The target is a NIPSNAP domain-containing protein from Bacilli.

Target sequence: MEVRLTKYRIKEGKSKRVDEWMDMLNENMDKVLIILKNENLYVETMFREKSSDGEFLYWYAIKGREVEVELTEEETNNKNEIIKKHMEFWEECIVPEEQPVINTEVVMIPKNIQEKMN

Starting minibinder sequence: MFQLQRDIHDLIARSGQKDLFPLFSEFIRSLLKKAKENPGSAKYIFDEPFKEFYQTVKEIIAEEEKKKQQ

Computed backbone of the complex, before any changes:
Amino acid sequence: MEVRLTKYRIKEGKSKRVDEWMDMLNENMDKVLIILKNENLYVETMFREKSSDGEFLYWYAIKGREVEVELTEEETNNKNEIIKKHMEFWEECIVPEEQPVINTEVVMIPKNIQEKMN
Amino acid sequence: MFQLQRDIHDLIARSGQKDLFPLFSEFIRSLLKKAKENPGSAKYIFDEPFKEFYQTVKEIIAEEEKKKQQ
């Protein structure tokens, strides 16, 4: 199990496009969850911050070990549709050149919950 | 969501080889072009190509590190 936080700068003038990006994910949550299943992600949360230094998107994830996942043809098409849109928004909205990983210091998950995350 | 994309980005960032970011962006754009041109036939267009690209980036970084040690 890996817990990761990454921070990305949003390109100047792209705040409304990021709104559309987040709306796309929220409106397609059933398809988004297929992607998480395919990647063995247990939790993924995005946070946005606007400050004097810029606008940022934070990506918090709890990921299990790599596993082989079998998807139906319909599930595969649905996840690929969302991945395509996600990558288009990413390329339009995110500044690529920063050090995105924030150090994980302590992970506090009750044992009975952690066991469900293998 | 699509953790492999962020893993590749993080690998490039940690290596300090900033010139790999344009290469990664070009790779992504080429896949998006393929997906647009072949919507029904490219069922796994993002999984395997991204895994292959990740391995390629690891190899490039390793070769550059060898050159720096010489």

Nothing here has been measured: the structures and all effects on binding are a model's predictions.

The first step makes two swaps in the binder, D7G and D10R, following which the target is predicted to be bound far worse than by the starting design. Both lie in helix 1. Glycine gives up the salt bridge from binder D7 to target R4, while position 10 leaves target V101 and brings a positive charge up to that same arginine. Attraction apparently turns into repulsion, and glycine may also loosen the helix. The starting design remains the incumbent, the best so far.

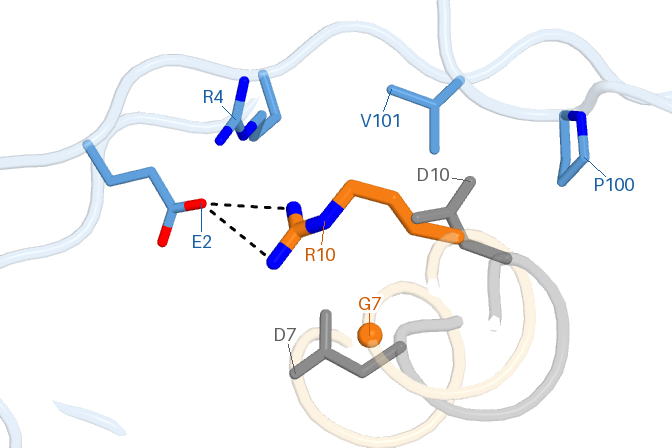
D7G and D10R near target E2, R4 and V101, with old side chains in gray, new ones in orange and target residues in blue. Each close-up shows one of several predicted models, with close polar atoms joined by dashes; the text follows the consensus of the predictions, so the two can differ.

The Q3A and A42S variant is predicted to bind more tightly than the incumbent. Binder position 3 keeps its backbone hydrogen bond to target E39 and its contact with target K63, so the long glutamine seems unnecessary. In the loop before helix 3, position 42 goes from grazing target N80 to forming a backbone hydrogen bond with it, although binder K43 loses its own. Either swap could be responsible, and both are carried forward.

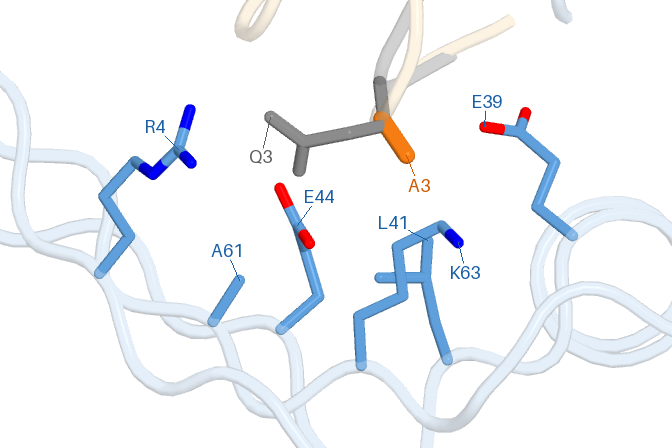
Q3A among target E39, L41 and K63.

When R14N, P22F and L32R are introduced, modelled binding declines sharply. Binder R14 rests against target V101 and hydrogen-bonds to target N103 and the I102 backbone, whereas the shorter asparagine only brushes V101. In helix 2, F22 finds no lasting partner, and R32 keeps target M87 and E88 but leaves K84. Losing the reach of R14 is a plausible cause, though the step does not isolate it.

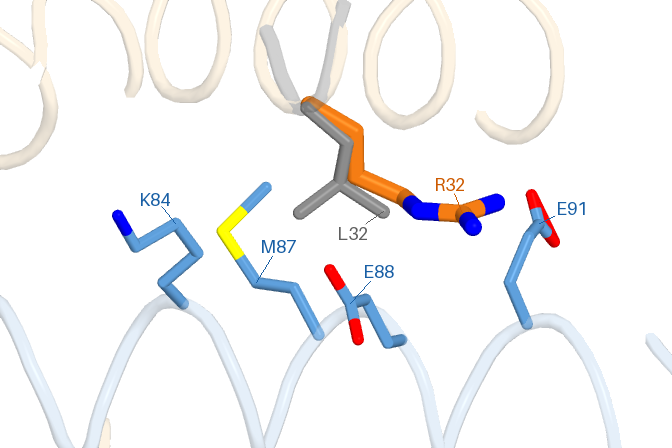
L32R beside target K84, M87 and E88.

For predicted binding, the combination of F2W, L4F and L32F is very harmful. Binder W2 gains contacts with target L25, I35, W59 and H86 and a hydrogen bond to E44. Position 4 stays off the interface, and position 32 loses target K84. The added contacts do not explain the decline, although so much aromatic bulk may be hard to accommodate.

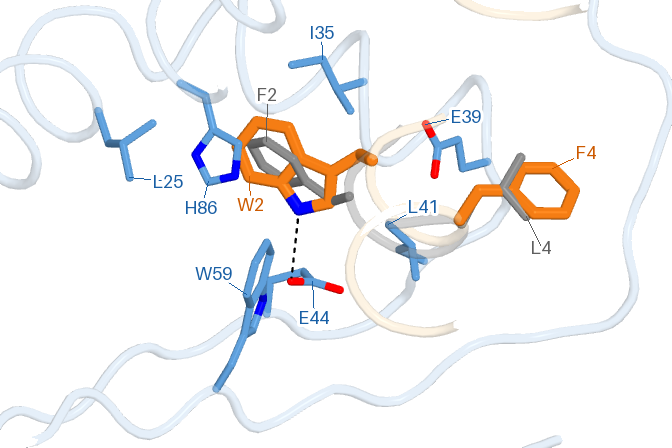
F2W and L4F with target L25, I35, E44, W59 and H86.

Following R6W and S42T, the target is expected to be bound about as well as by the incumbent, which stays. Binder position 6 exchanges a salt bridge with target E44 for contacts with target R4, L41 and A61 and a backbone hydrogen bond to R4. Binder position 42 loses its bond to target N80. Gains and losses may cancel.

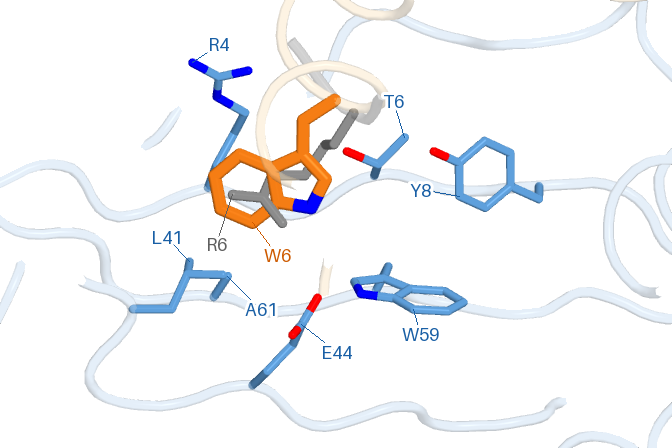
R6W among target R4, L41, E44 and A61.

The variant carrying R14N and S25A binds less tightly than the incumbent in the model. Asparagine again forfeits the hydrogen bonds to target I102 and N103, and alanine lacks the hydroxyl with which binder S25 bonds to target E91. A second decline involving R14N suggests that the arginine matters, although S25A may share the cost.

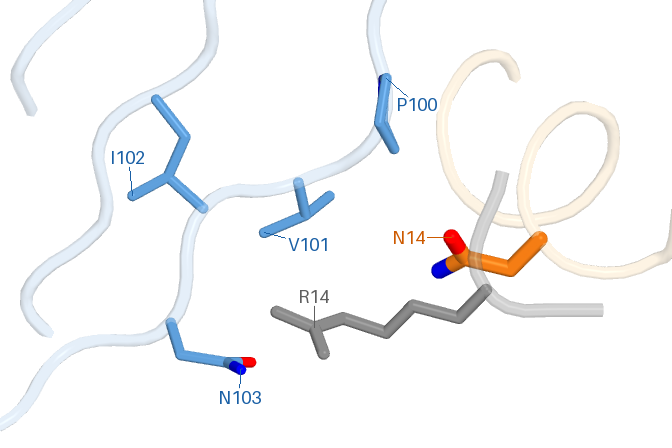
R14N alongside target P100, V101, I102 and N103.

When A3V is introduced, computed binding holds steady. Valine preserves the backbone bond to target E39 and adds packing against target E39 and L41, while binder M1 leaves target I83. The start of helix 1 appears to accept a branched side chain without profiting from it, and alanine is retained.

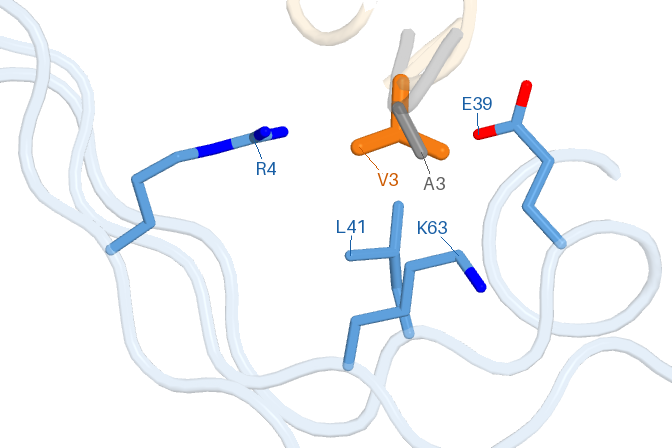
A3V beside target E39, L41 and K63.

The swap M1Q is predicted to be harmful to binding. At the binder's N-terminus, glutamine still meets target I83 and adds a backbone hydrogen bond to target E39, but binder Q5 and S25 lose their bonds to target H86 and E91, respectively. A nonpolar methionine probably suits the surroundings of I83 better than an amide does.

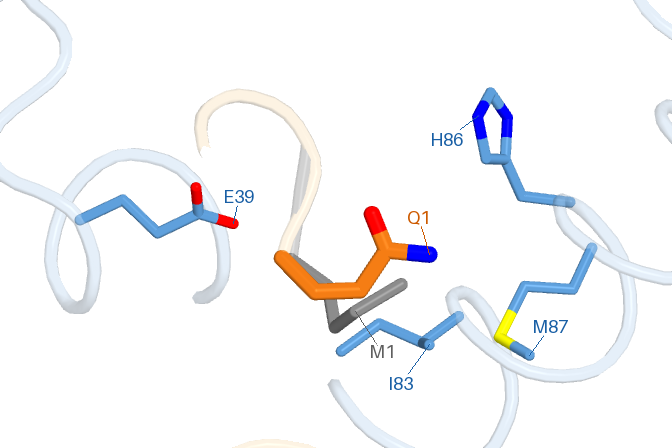
M1Q near target E39, I83, H86 and M87.

Following F2R, the target is predicted to be bound worse than by the incumbent. Arginine adds a salt bridge to target E39 and lies against target I83 and H86, just as binder M1 loses I83 and binder Q5 loses its bond to H86. The long side chain may be competing with its neighbors for the same surface.

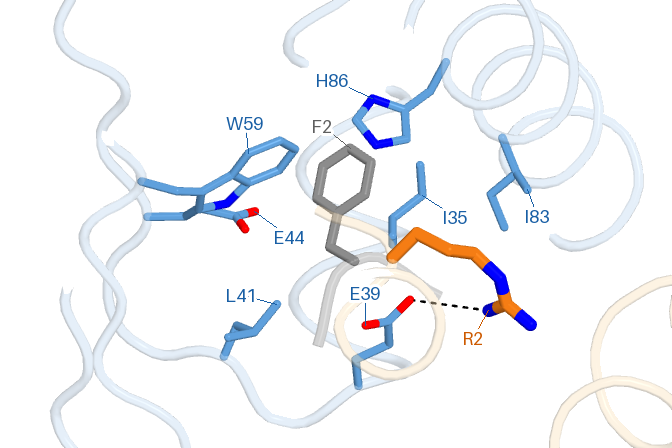
F2R among target E39, I83 and H86.

The L4E, F46L and F50P variant is computed to bind far less tightly than the incumbent. In helix 3, binder F46 covers target N80, I83 and K84, and binder F50 meets target M87. Leucine retains only N80, while proline loses contact and may distort the helix. Binder E4 also lands near the like charge of target E66. Each swap offers a credible reason for the loss.

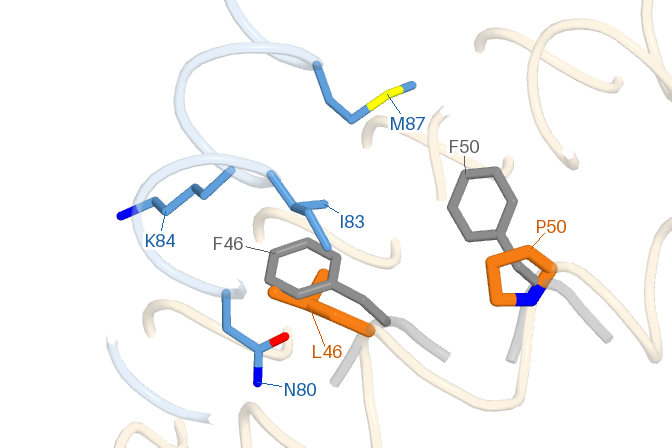
F46L and F50P opposite target N80, I83, K84 and M87.

When H9Y and A13N are introduced into helix 1, predicted binding improves. Tyrosine keeps the histidine's contacts with target Y8 and W90 and trades a hydrogen bond to target Q99 for one to the E97 backbone. Where alanine hardly reaches the target, asparagine lies along E98 and Q99 and bonds to the Q99 backbone. Together they seem to secure the main chain of this target loop, and both join the incumbent.

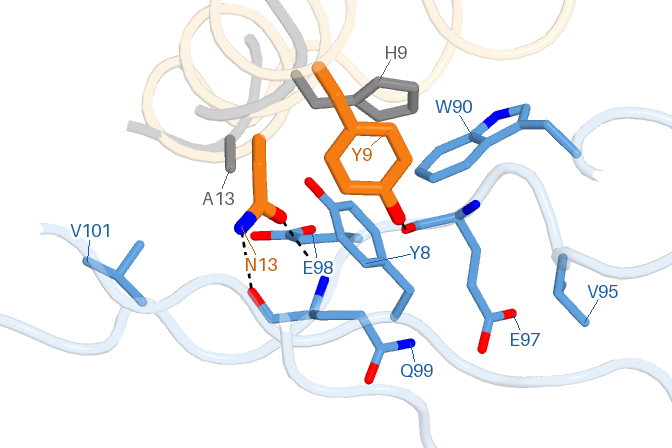
H9Y and A13N with target Y8, W90, E97, E98 and Q99.

For modelled binding, the loop swaps F2S, Q17N and Y44D are jointly beneficial. Binder S2 keeps the backbone bond to target E39, N17 remains off the interface, and D44 skims target T76 and N80. Nearby, binder S41 gains a backbone bond to N80 and binder S42 meets target E73. Shedding little-used aromatic rings may let the loops settle, but no single swap can be credited. All three are carried forward.

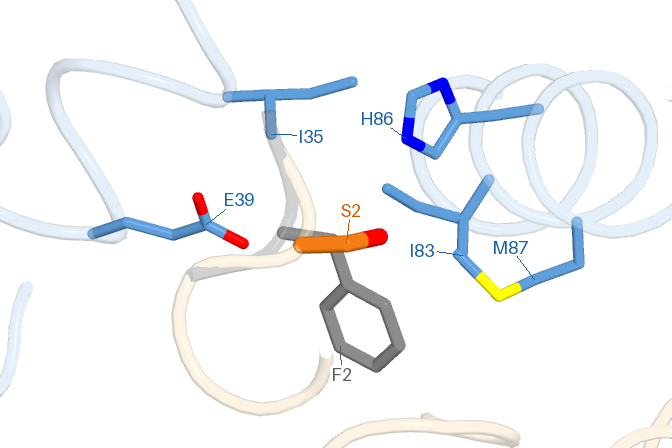
F2S near target I35, E39, I83 and H86.

Following R29K, the target is expected to be bound about as well as before. Lysine loses the salt bridge from helix 2 to target E91, while binder S25 regains a hydrogen bond to that glutamate, perhaps in compensation. The incumbent keeps its arginine.

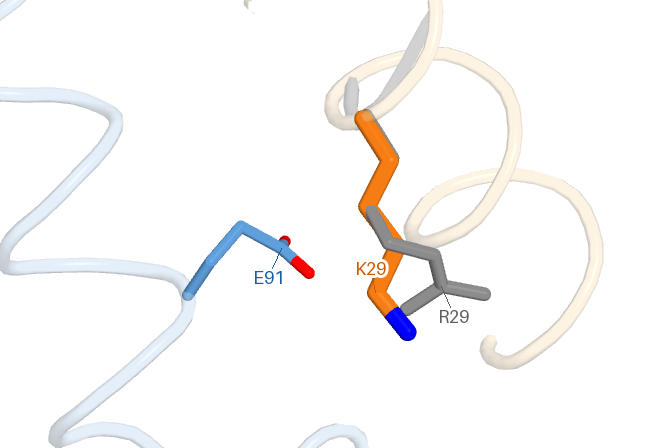
R29K beside target E91.

The S25I variant is predicted to bind more tightly than the incumbent. Serine makes only glancing contact with target E91 and P96, whereas isoleucine sits against the rings of target W90 and P96. Elsewhere, binder D10 gains a hydrogen bond to target T6. This lone swap suggests that the site on helix 2 is better served by nonpolar bulk than by a hydroxyl, and it is kept.

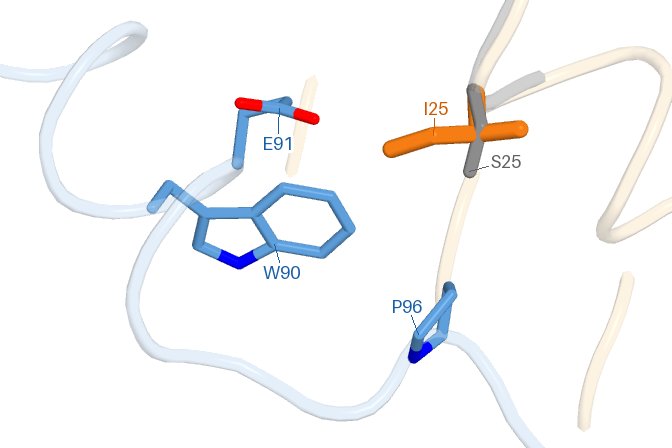
S25I with target W90, E91 and P96.

When F21P and K36R are introduced, computed binding declines. The ring of binder F21 spans target P96, E97 and E98, whereas proline only grazes P96. At the other end of helix 2, binder R36 gains a salt bridge to target E88, which apparently cannot make up for the lost cover or for any backbone strain from proline.

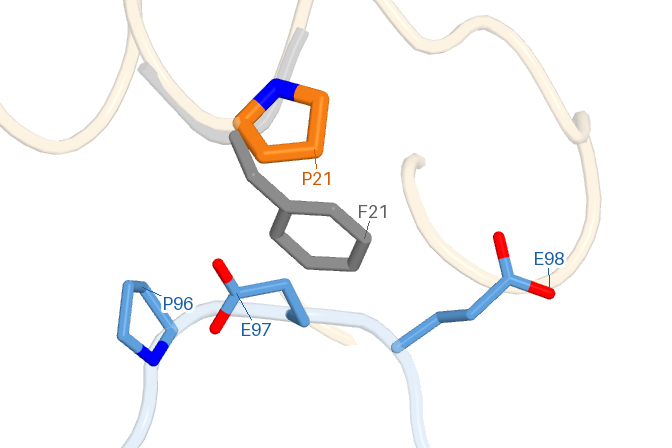
F21P against target P96, E97 and E98.

For predicted binding, L32I is inconsequential, and leucine stays. Isoleucine holds target M87 and E88 but releases K84. Since arginine and phenylalanine lose the same contact, that loss alone is unlikely to explain the steep declines in their steps.

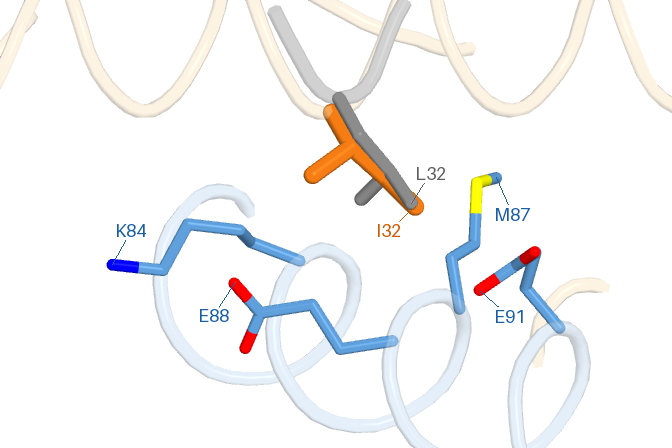
L32I beside target K84, M87 and E88.

Following Y9V and R14V, the target is predicted to be bound far worse than by the incumbent. Binder position 9 gives up target T6, Y8 and the bond to the E97 backbone, leaving a faint contact with target W90. Position 14 loses target V101, I102 and N103 altogether. Valine is short and its side chain cannot hydrogen-bond, so helix 1 probably loses anchorage at both sites.

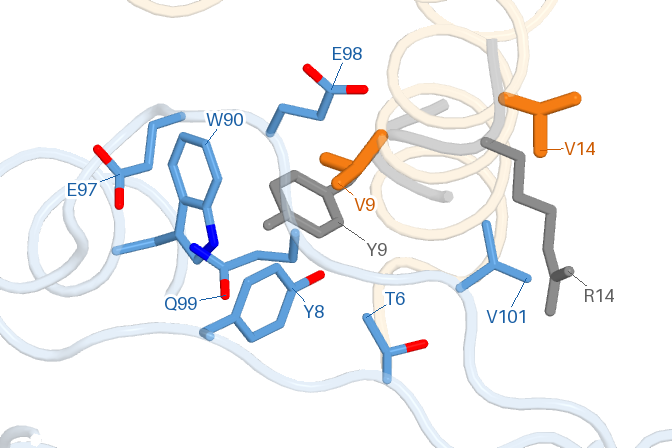
Y9V and R14V with target T6, Y8, W90, E97 and V101.

The F21Y and F24W variant binds less tightly than the incumbent in the model. Binder Y21 keeps target P96, E97 and E98 and adds a hydrogen bond to the E98 backbone, while position 24 still meets target W90. The contacts do not account for the result; the larger rings may fit less comfortably on helix 2.

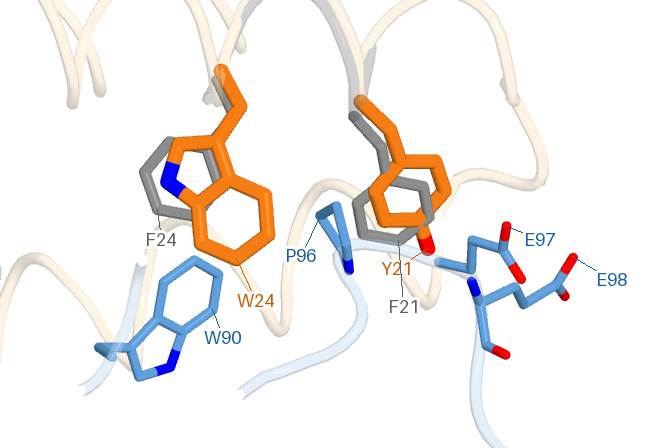
F21Y and F24W near target W90, P96, E97 and E98.

When Q5E and R6T are introduced, predicted binding declines. Binder E5 keeps target W90, adds M87 and hydrogen-bonds to H86. Threonine at position 6 removes a like charge near target R4, keeps target W59 and exchanges target T6 for Y8. These changes look favorable and leave the decline unexplained, although binder S2 does trade its backbone bond to target E39 for a side-chain one.

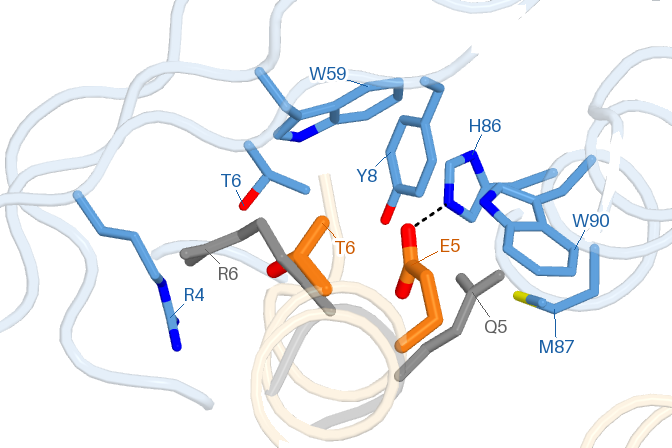
Q5E and R6T among target R4, Y8, W59, H86 and W90.

The best design overall carries Q3A, A42S, H9Y, A13N, F2S, Q17N, Y44D and S25I. It is predicted to bind far better than the starting design, and its interface is modelled with confidence.

Final sequence: MSALQRDIYDLINRSGNKDLFPLFIEFIRSLLKKAKENPGSSKDIFDEPFKEFYQTVKEIIAEEEKKKQQ

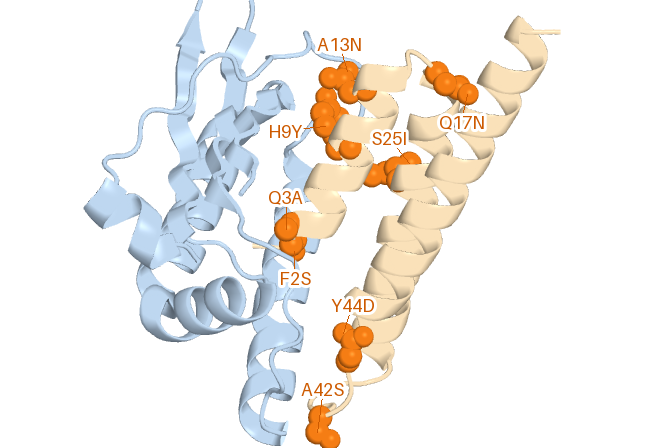
The final complex, with the target in pale blue, the binder in pale orange and side chains that differ from the start as orange spheres.

The predictions favor a binder that begins with methionine, set among target I35, L36, I82 and I83, followed by small residues at positions 2 and 3 whose backbone bonds to target E39. Along helix 1, they favor acidic residues at 7 and 10 facing target R4, tyrosine at 9 against target Y8, and side chains at 9, 13 and 14 that can reach and hydrogen-bond to the target loop from E97 to N103. Most of these preferences are inferred from grouped swaps.

On helices 2 and 3, the favored surface is largely nonpolar: phenylalanine at 21 and 24 and isoleucine at 25 over target W90 and P96, leucine or isoleucine at 32 against target M87, and phenylalanine at 46 and 50 over target I83 and M87. The intervening binder loop offers its backbone to target N80. The predictions disfavor combinations that replace the acids facing target R4, shorten binder positions 9 and 14, or put proline in place of a contacting ring. They also caution against adding bulk or charge merely to gain contacts, since several variants with a new salt bridge or hydrogen bond are predicted to bind worse.